A nanobody series against ubiquitin carboxyl-terminal hydrolase 2

The target was ubiquitin carboxyl-terminal hydrolase 2, an enzyme that removes ubiquitin from other proteins. The site was a stretch of β-strands carrying both hydrophobic and small polar side chains, bordered by a helix and by loops rich in charged residues.

The target sequence, which may cover only one domain, was: MWSKYLEREDSKIVDVFVGQLKSSLTCSHCGFCSTVFDPFWDLSLPIAKQGYGDVSLMDCMRLFTKEDVLDGDEKPTCYRCKARRRCTKKFTIQKFPKILVLHLKRFSEARRTSKLSTFVNFPMKDLDLREFASQHSNAVYNLYAVSNHSGTTMGGHYTAYCRSPSSGEWYTFNDSRVTPMSSSQVRSSDAYVLFYELASSSRM

The starting binder, a nanobody of 116 residues, was: QLQLVESGGGLVQAGGSMRLSCAASGTIFFNEMGWHRQAPGKQRELVAKIINEFYIEDDSVKGRFTISRDNTKNTVYLQMNSLKVEDTAVYYCAAKGTQGGGAYRWGQGTQVTVSS

Predicted structure:
Amino acid sequence: MWSKYLEREDSKIVDVFVGQLKSSLTCSHCGFCSTVFDPFWDLSLPIAKQGYGDVSLMDCMRLFTKEDVLDGDEKPTCYRCKARRRCTKKFTIQKFPKILVLHLKRFSEARRTSKLSTFVNFPMKDLDLREFASQHSNAVYNLYAVSNHSGTTMGGHYTAYCRSPSSGEWYTFNDSRVTPMSSSQVRSSDAYVLFYELASSSRM
Amino acid sequence: QLQLVESGGGLVQAGGSMRLSCAASGTIFFNEMGWHRQAPGKQRELVAKIINEFYIEDDSVKGRFTISRDNTKNTVYLQMNSLKVEDTAVYYCAAKGTQGGGAYRWGQGTQVTVSS
Repeated sequence: MWSKYLEREDSKIVDVFVGQLKSSLTCSHCGFCSTVFDPFWDLSLPIAKQGYGDVSLMDCMRLFTKEDVLDGDEKPTCYRCKARRRCTKKFTIQKFPKILVLHLKRFSEARRTSKLSTFVNFPMKDLDLREFASQHSNAVYNLYAVSNHSGTTMGGHYTAYCRSPSSGEWYTFNDSRVTPMSSSQVRSSDAYVLFYELASSSRM
Repeated sequence: QLQLVESGGGLVQAGGSMRLSCAASGTIFFNEMGWHRQAPGKQRELVAKIINEFYIEDDSVKGRFTISRDNTKNTVYLQMNSLKVEDTAVYYCAAKGTQGGGAYRWGQGTQVTVSS
């Protein structure tokens, strides 16, 4: 009885937060595809280079899932061919969690004292990630929280923006202070972790 | 947290053999694991890696070194045979998961010294 309760709780927690990535490595000669599946609790997205317009969250997702070509000195030995072949490597999302946590990679070990301050234009509603799915999936999300960091890698300040589930209004959490805020201010250059929840059809 | 722990390095005579191990802590799966080395005064270079079920070996070690993986232990091995003085280097374990973004995780390194 107690173990059944614990198993049920563990299963619910995993279903809420854990997604699954699919790594596919395909031989360009024979078509053999090697597949590995990884569970994830969050996705760590690279920041796309700023072009003529704003960097979008979708740009960062496309960079994260961009197909890589392994050629030249990087040609791996294909499992089926038993010879060095040009291969392509691609990531797709096999399972979408109910709560999707997206980490924007603003810090790197190589840039110990600097951080990327690029504004990433992330949607408040209707983040549609179905183009990244490996299979038919319910993958439309709405933003409900943002973690922010201001300052440097050596020191800074963390705050959060959260949407009240009951009122739909947004609030700033700054240490012990909670103050209301406009939803128009939620998207800022300080955002580094985004919290999305799977959209419910009954809420449309 | 991810931590890679190398073991198996040390001193060996030329012509000898040695096996390096690298264990990844936790339950994180890596689609890519391998070994790089850095000899004194030289750049860090790829030795061998496994990508999914495929592998890459640098031409300088082909036929002498064999990379293998035990997914049940989340461990990658480098079997080094017919060792040469030129193989003397610090050997680093490297791993990258399916979470892309080009970020490798690196071990602390293990010294391999091949004496004549």

All structures and binding outcomes here were computed by a predictive model, and none was measured. Numbering is sequential along each chain and follows no antibody scheme.

In the starting model, the binder's CDR2 lay across target Ser23, Leu25 and Ser34 and the loop around Pro76. CDR1 reached target Val36 and Lys89, while CDR3 sat near target Leu21, Asp38 and Lys105. Each candidate was made from the best design so far, the parent sequence, and compared with it.

With leucine in place of Thr98 in CDR3, the nanobody was predicted to bind about as well as before. Threonine had rested against target Leu21, Ser23, Asp38 and Phe91 and hydrogen-bonded to Asp38. Leucine kept the packing without the hydrogen bonds, which suggested that those bonds were dispensable or offset by the added nonpolar surface. The parent sequence stayed.

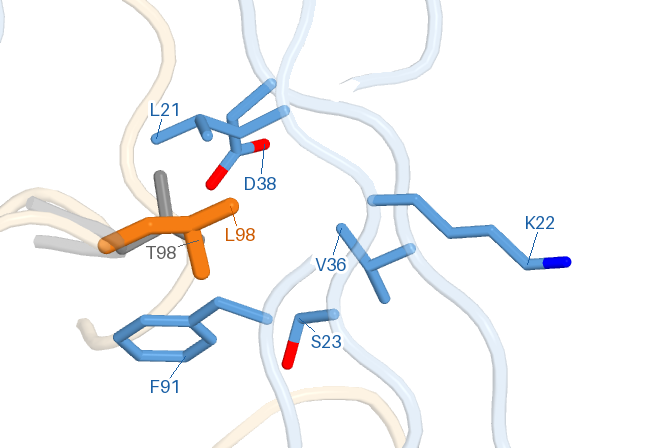
Leucine (orange) in place of Thr98 (gray), with target Leu21, Asp38 and Phe91 among the residues in blue. Here and below, any dashes link polar atoms that lie close in one sampled model; the discussion ignores those that don't recur across predictions.

Valine in place of Asn52, isoleucine in place of Thr98 and glutamine in place of Ala103 were evaluated together, and the prediction was unfavorable. Asn52 in CDR2 had hydrogen-bonded to target Ser23 and to the backbone of both Ser23 and Ser34, whereas Ala103 had no steady partner. A valine side chain cannot make such bonds, a plausible cost, but the complex was too uncertain to confirm it.

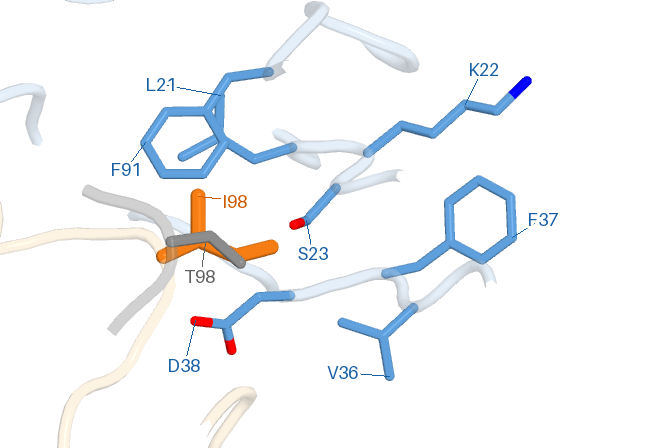
Isoleucine in place of Thr98, with target Leu21, Asp38 and Phe91.

With phenylalanine in place of Ile56, the binder was predicted to rank below the parent sequence. This CDR2 isoleucine had nestled against target Glu74 and Pro76. The candidate could not be placed reliably, but as the replacement stood alone, the rigid ring probably suited this loop less well than an aliphatic chain.

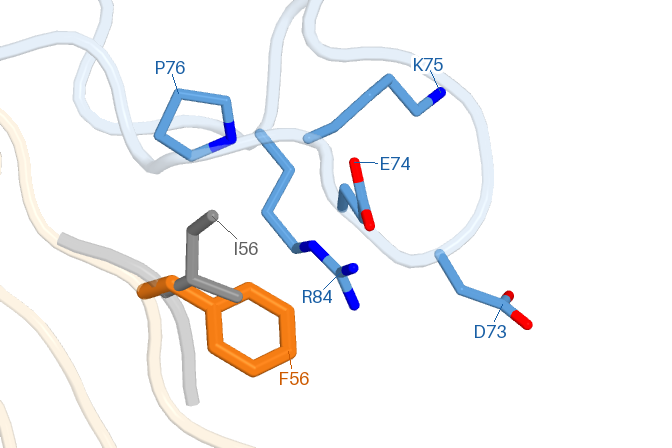
Phenylalanine in place of Ile56, with target Glu74, Pro76 and Arg84.

For the candidate with valine in place of Phe54 and tyrosine in place of both Thr98 and Gly100, modelled binding was far worse. Phe54 had occupied a largely hydrophobic patch including target Leu25, Phe32, Pro76 and Tyr79, and the Gly100 backbone had bonded to target Lys105. Valine may have been too short, or losing glycine may have strained CDR3; no dependable structure emerged to distinguish these ideas.

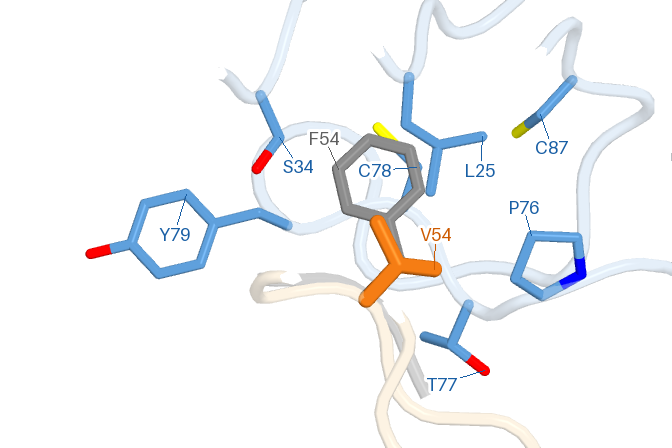
Valine in place of Phe54, laid onto the earlier design's pose, with target Leu25, Pro76 and Tyr79.

Alanine in place of Glu32, glutamate in place of Asn52 and tyrosine in place of Thr98 drew a strongly unfavorable prediction. The replacements removed the acid that had paired with target Lys89 and put a charge where a neutral amide had bonded to the target backbone. Either could have hurt, although the new arrangement remained unresolved.

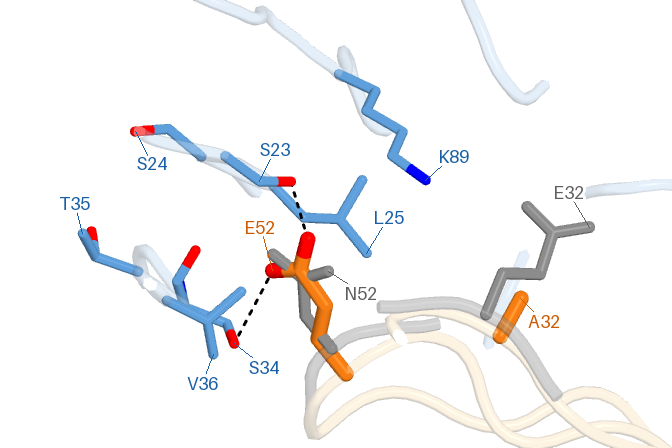
Glutamate in place of Asn52 and alanine in place of Glu32, with target Ser23, Ser34 and Lys89.

With tyrosine in place of Thr98 alone, the computed ranking was about level with the parent sequence, which was retained. The ring lay against target Leu21, Phe64 and Phe91 and gave up Asp38, while binder Gln99 lost contact with target Ser44 and Phe64. This tolerance made tyrosine alone an unlikely cause of the preceding two large losses.

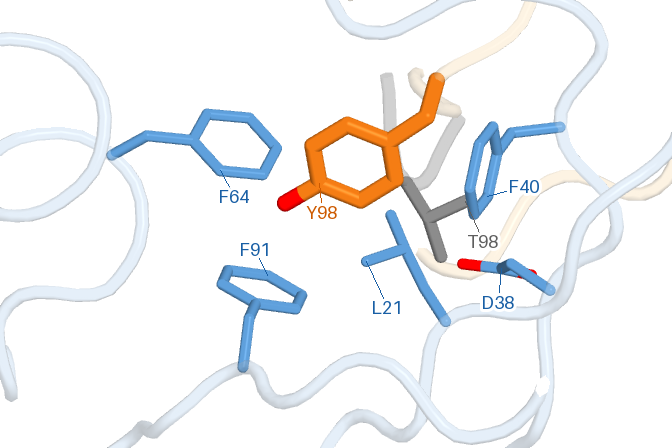
Tyrosine in place of Thr98, the old binder laid onto the new pose, with target Leu21, Phe64 and Phe91.

With leucine in place of Phe54 and isoleucine in place of Glu57, the nanobody was predicted to bind better, and this became the parent sequence. Leucine covered less of the patch but kept target Leu25, Pro76 and Tyr79. Ile57 grazed target Arg84, where glutamate had made no steady contact, and binder Ile51 gained packing against target Leu70. CDR2 may have settled more comfortably, but the contacts did not clearly explain the gain, and neither replacement could be credited alone.

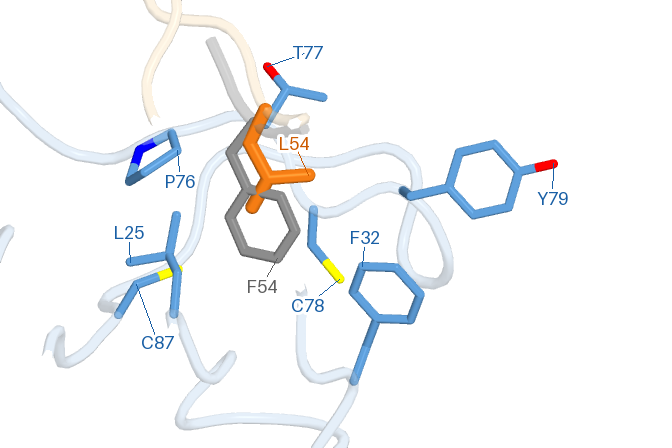
Leucine in place of Phe54, with target Leu25, Pro76 and Tyr79.

Glutamate in place of Gly100 received a favorable prediction and was carried forward. In the parent sequence, glycine only brushed target Phe64. Glutamate hydrogen-bonded through its backbone to target Lys105, and binder Gln99 paired backbone to backbone with target Ser44, although binder Asn31 lost a bond to target Ser23. Since the new bonds involved the main chain, the benefit may have come from a better seated CDR3, perhaps helped by negative charge near the lysine.

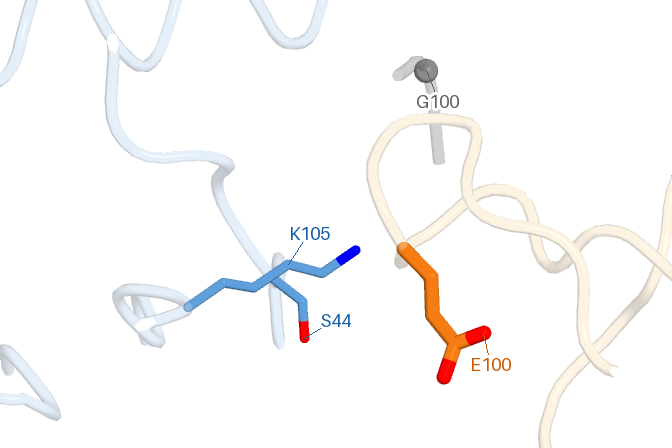
Glutamate in place of Gly100, the old binder laid onto the new pose, with target Ser44 and Lys105.

With glutamine in place of Ile57 and threonine in place of Glu100, the binder fell far below the parent sequence in predicted binding. Backbone hydrogen bonds from Ile57 to target Arg84 and from Glu100 to target Lys105 faded to glancing contacts, and binder Thr98 let go of target Asp38. Both loops appeared to loosen, so the loss could not be assigned to one replacement.

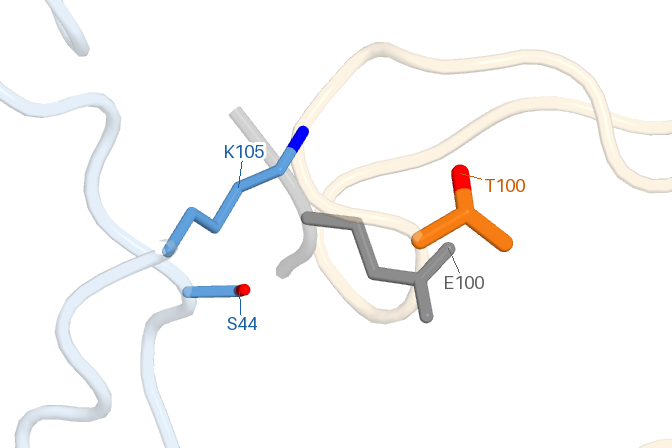
Threonine in place of Glu100, with target Ser44 and Lys105.

For the candidate with alanine in place of Phe29, aspartate in place of Glu32 and glutamate in place of Ala103, modelled binding improved, and all three entered the parent sequence. In CDR1, Ala29 kept target Asp38 but lost Pro39, the shorter Asp32 gave up the salt bridge to target Lys89, and binder Asn31 gained a hydrogen bond to target Asp38. In CDR3, Glu103 formed a salt bridge with target Lys105, which alanine had only skimmed. That charge pair was an attractive explanation, though it was never tested alone.

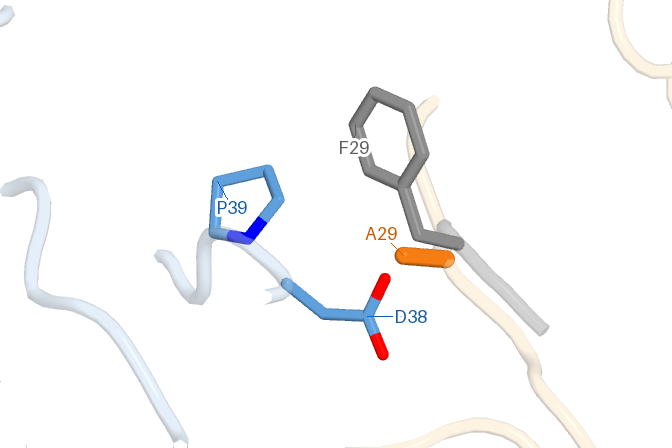
Alanine in place of Phe29, with target Asp38 and Pro39.

Lysine in place of Asn31 and arginine in place of Ile56 were assessed together, and the computed effect was unfavorable. Lysine found no steady partner where asparagine had bonded to target Asp38 and Lys89. Arginine traded packing against target Glu74 and Pro76 for a bond to the Asp73 backbone and a position against target Arg84. Repulsion between those positive charges may have contributed, as the salt bridge from binder Asp59 to target Arg84 also disappeared.

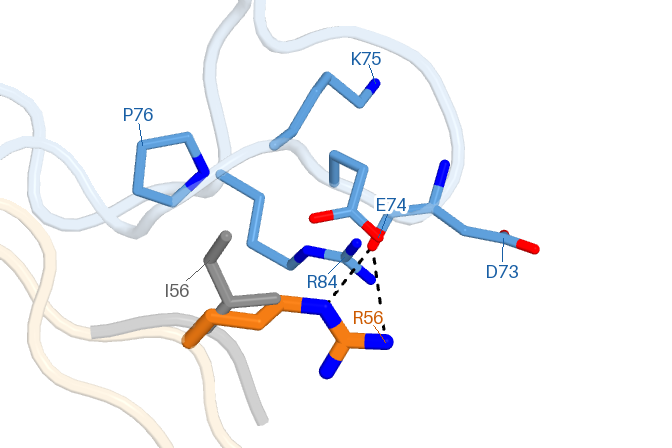
Arginine in place of Ile56, with target Asp73, Glu74, Pro76 and Arg84.

With tyrosine in place of Asn31, phenylalanine in place of Asn52 and methionine in place of Thr98, the predicted rank was far below the parent sequence. All three original residues had hydrogen-bonded to the target's strands. Bulky, less polar substitutes probably matched that surface poorly, though no trustworthy geometry was obtained.

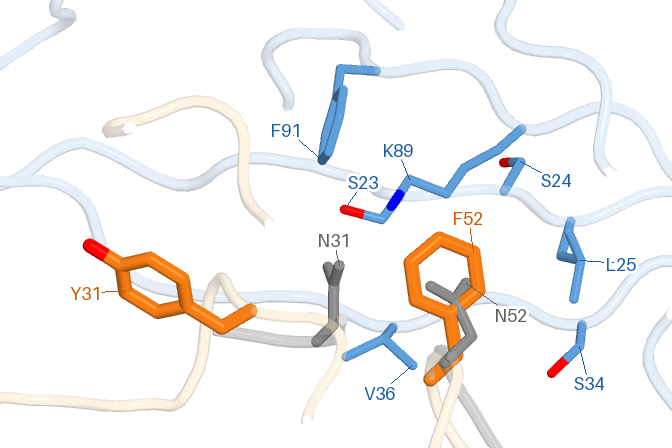
Phenylalanine in place of Asn52 and tyrosine in place of Asn31, with target Ser23, Ser34 and Lys89.

The candidate with threonine in place of Glu53 and tyrosine in place of Leu54 was expected to bind far worse. Glu53 had hydrogen-bonded to target Ser34, and Leu54 had leaned on target Leu25 and Pro76. Phenylalanine had fitted at position 54 earlier, so tyrosine's hydroxyl or the loss of glutamate seemed likelier causes than the ring itself. The new contacts could not be established.

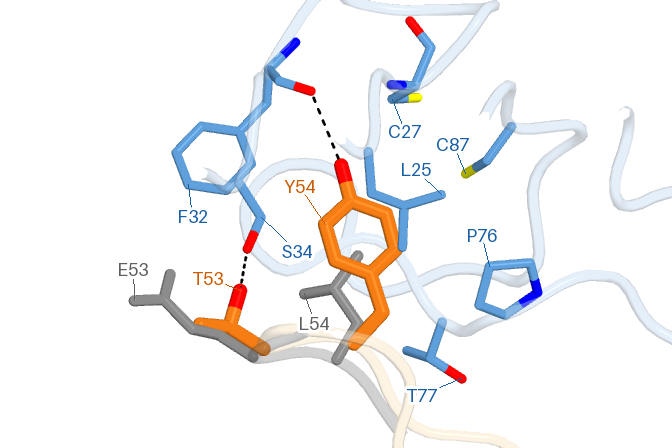
Tyrosine in place of Leu54 and threonine in place of Glu53, with target Leu25, Ser34 and Pro76.

Leucine in place of both Asn52 and Thr98, with serine in place of Gln99, gave a strongly unfavorable prediction and no settled binding mode. Leucine had been tolerated at position 98 in the starting design, and Gln99 had held target Ser44 through its backbone. Suspicion therefore fell on position 52, where leucine approximates asparagine's shape without its hydrogen bonding, but this remained an inference.

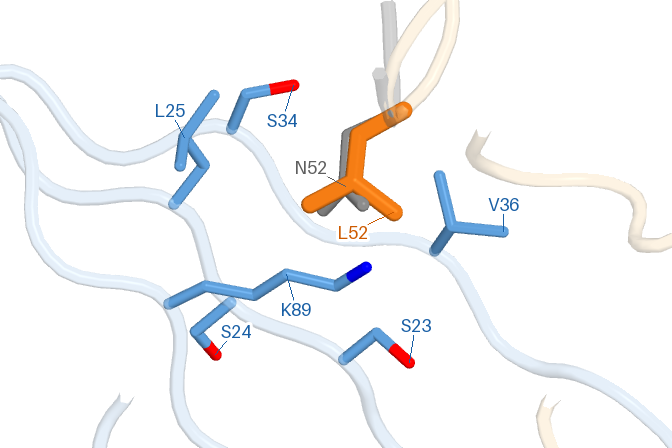
Leucine in place of Asn52, with target Ser23, Leu25 and Ser34.

With tyrosine in place of Leu54, valine in place of Gln99 and glutamine in place of Gly101, the binder was computed to rank far below the parent sequence. Gln99 and Gly101 had both paired with the backbone of target Ser44, and Gly101 had also bonded to target Lys105. The replacements may have disfavored that loop shape, but tyrosine was again a suspect, and the model was too uncertain to decide.

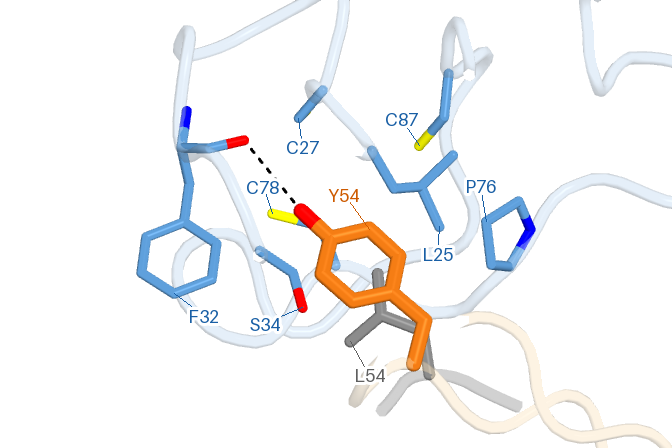
Tyrosine in place of Leu54, with target Leu25, Phe32 and Pro76.

For arginine in place of Asn52, isoleucine in place of Glu53 and methionine in place of Ile56, predicted binding was far weaker. These replacements altered the CDR2 residues that had bonded to target Ser23 and Ser34 and rested against target Glu74 and Pro76. Disturbing both polar and nonpolar fit probably cost the loop its hold, though the candidate could not be positioned with confidence.

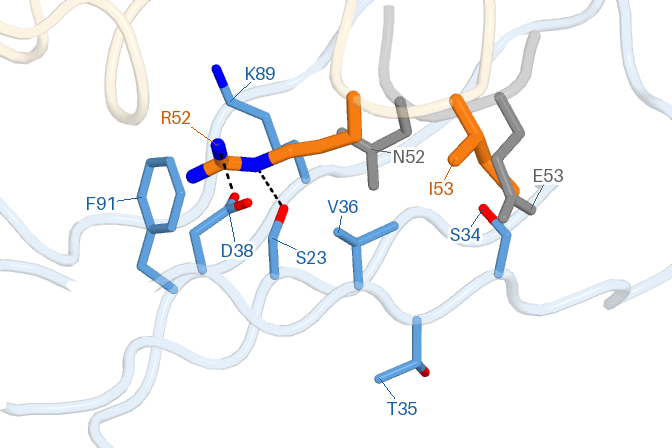
Arginine in place of Asn52 and isoleucine in place of Glu53, with target Ser23, Ser34 and Val36.

Aspartate in place of Tyr104 in CDR3 was predicted to be neutral and was not carried forward. Neither residue made steady contact with the target. Elsewhere, binder Ala29 lost its packing and Thr98 its hydrogen bond with target Asp38, and binder Lys96 lost a salt bridge to target Asp68, apparently at little cost.

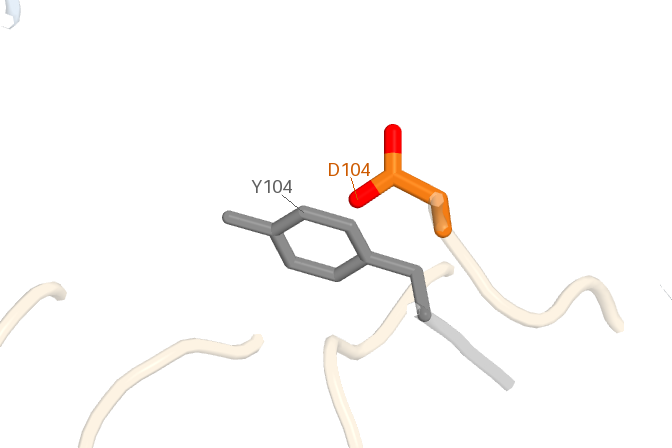
Aspartate in place of Tyr104, with no target residue near enough to be drawn.

The best design overall carried Ala29, Asp32, Leu54, Ile57, Glu100 and Glu103. It ranked far above the start in predicted binding, with moderate confidence in its modelled interface.

Its sequence was: QLQLVESGGGLVQAGGSMRLSCAASGTIAFNDMGWHRQAPGKQRELVAKIINELYIIDDSVKGRFTISRDNTKNTVYLQMNSLKVEDTAVYYCAAKGTQEGGEYRWGQGTQVTVSS

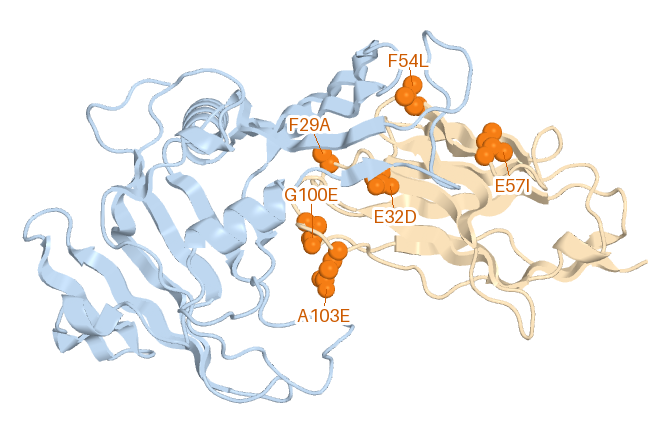
The whole final complex, with the target pale blue, the binder pale orange and the side chains that differ from the start as orange spheres.

Taken together, the predictions favored a CDR2 that combined hydrogen bonding with medium-sized aliphatic side chains. Binder Asn52 and Glu53 bonded to the target strands at Ser23 and Ser34, while binder Ile51, Leu54 and Ile56 covered target Leu25, Leu70 and Pro76. Alongside them, the binder's Tyr55 backbone paired with target Thr77, and framework Asp59 met target Arg84. Leu54 was favored together with Ile57. Phenylalanine at binder position 56 was the clearest thing to avoid. Arginine there, valine or tyrosine at 54, and every replacement tried for Asn52 also fared poorly, though always in combination.

Across the rest of the site, the predictions favored keeping binder Asn31 as a polar partner for target Asp38 and Lys89, and a CDR3 whose Gln99 and Gly101 could pair with the backbone of target Ser44. Binder position 98 was permissive, accepting threonine, leucine or tyrosine against target Leu21 and Phe91. Near target Lys105, the preferred binder side chain was glutamate, supported on its own at position 100 and as part of a group at position 103.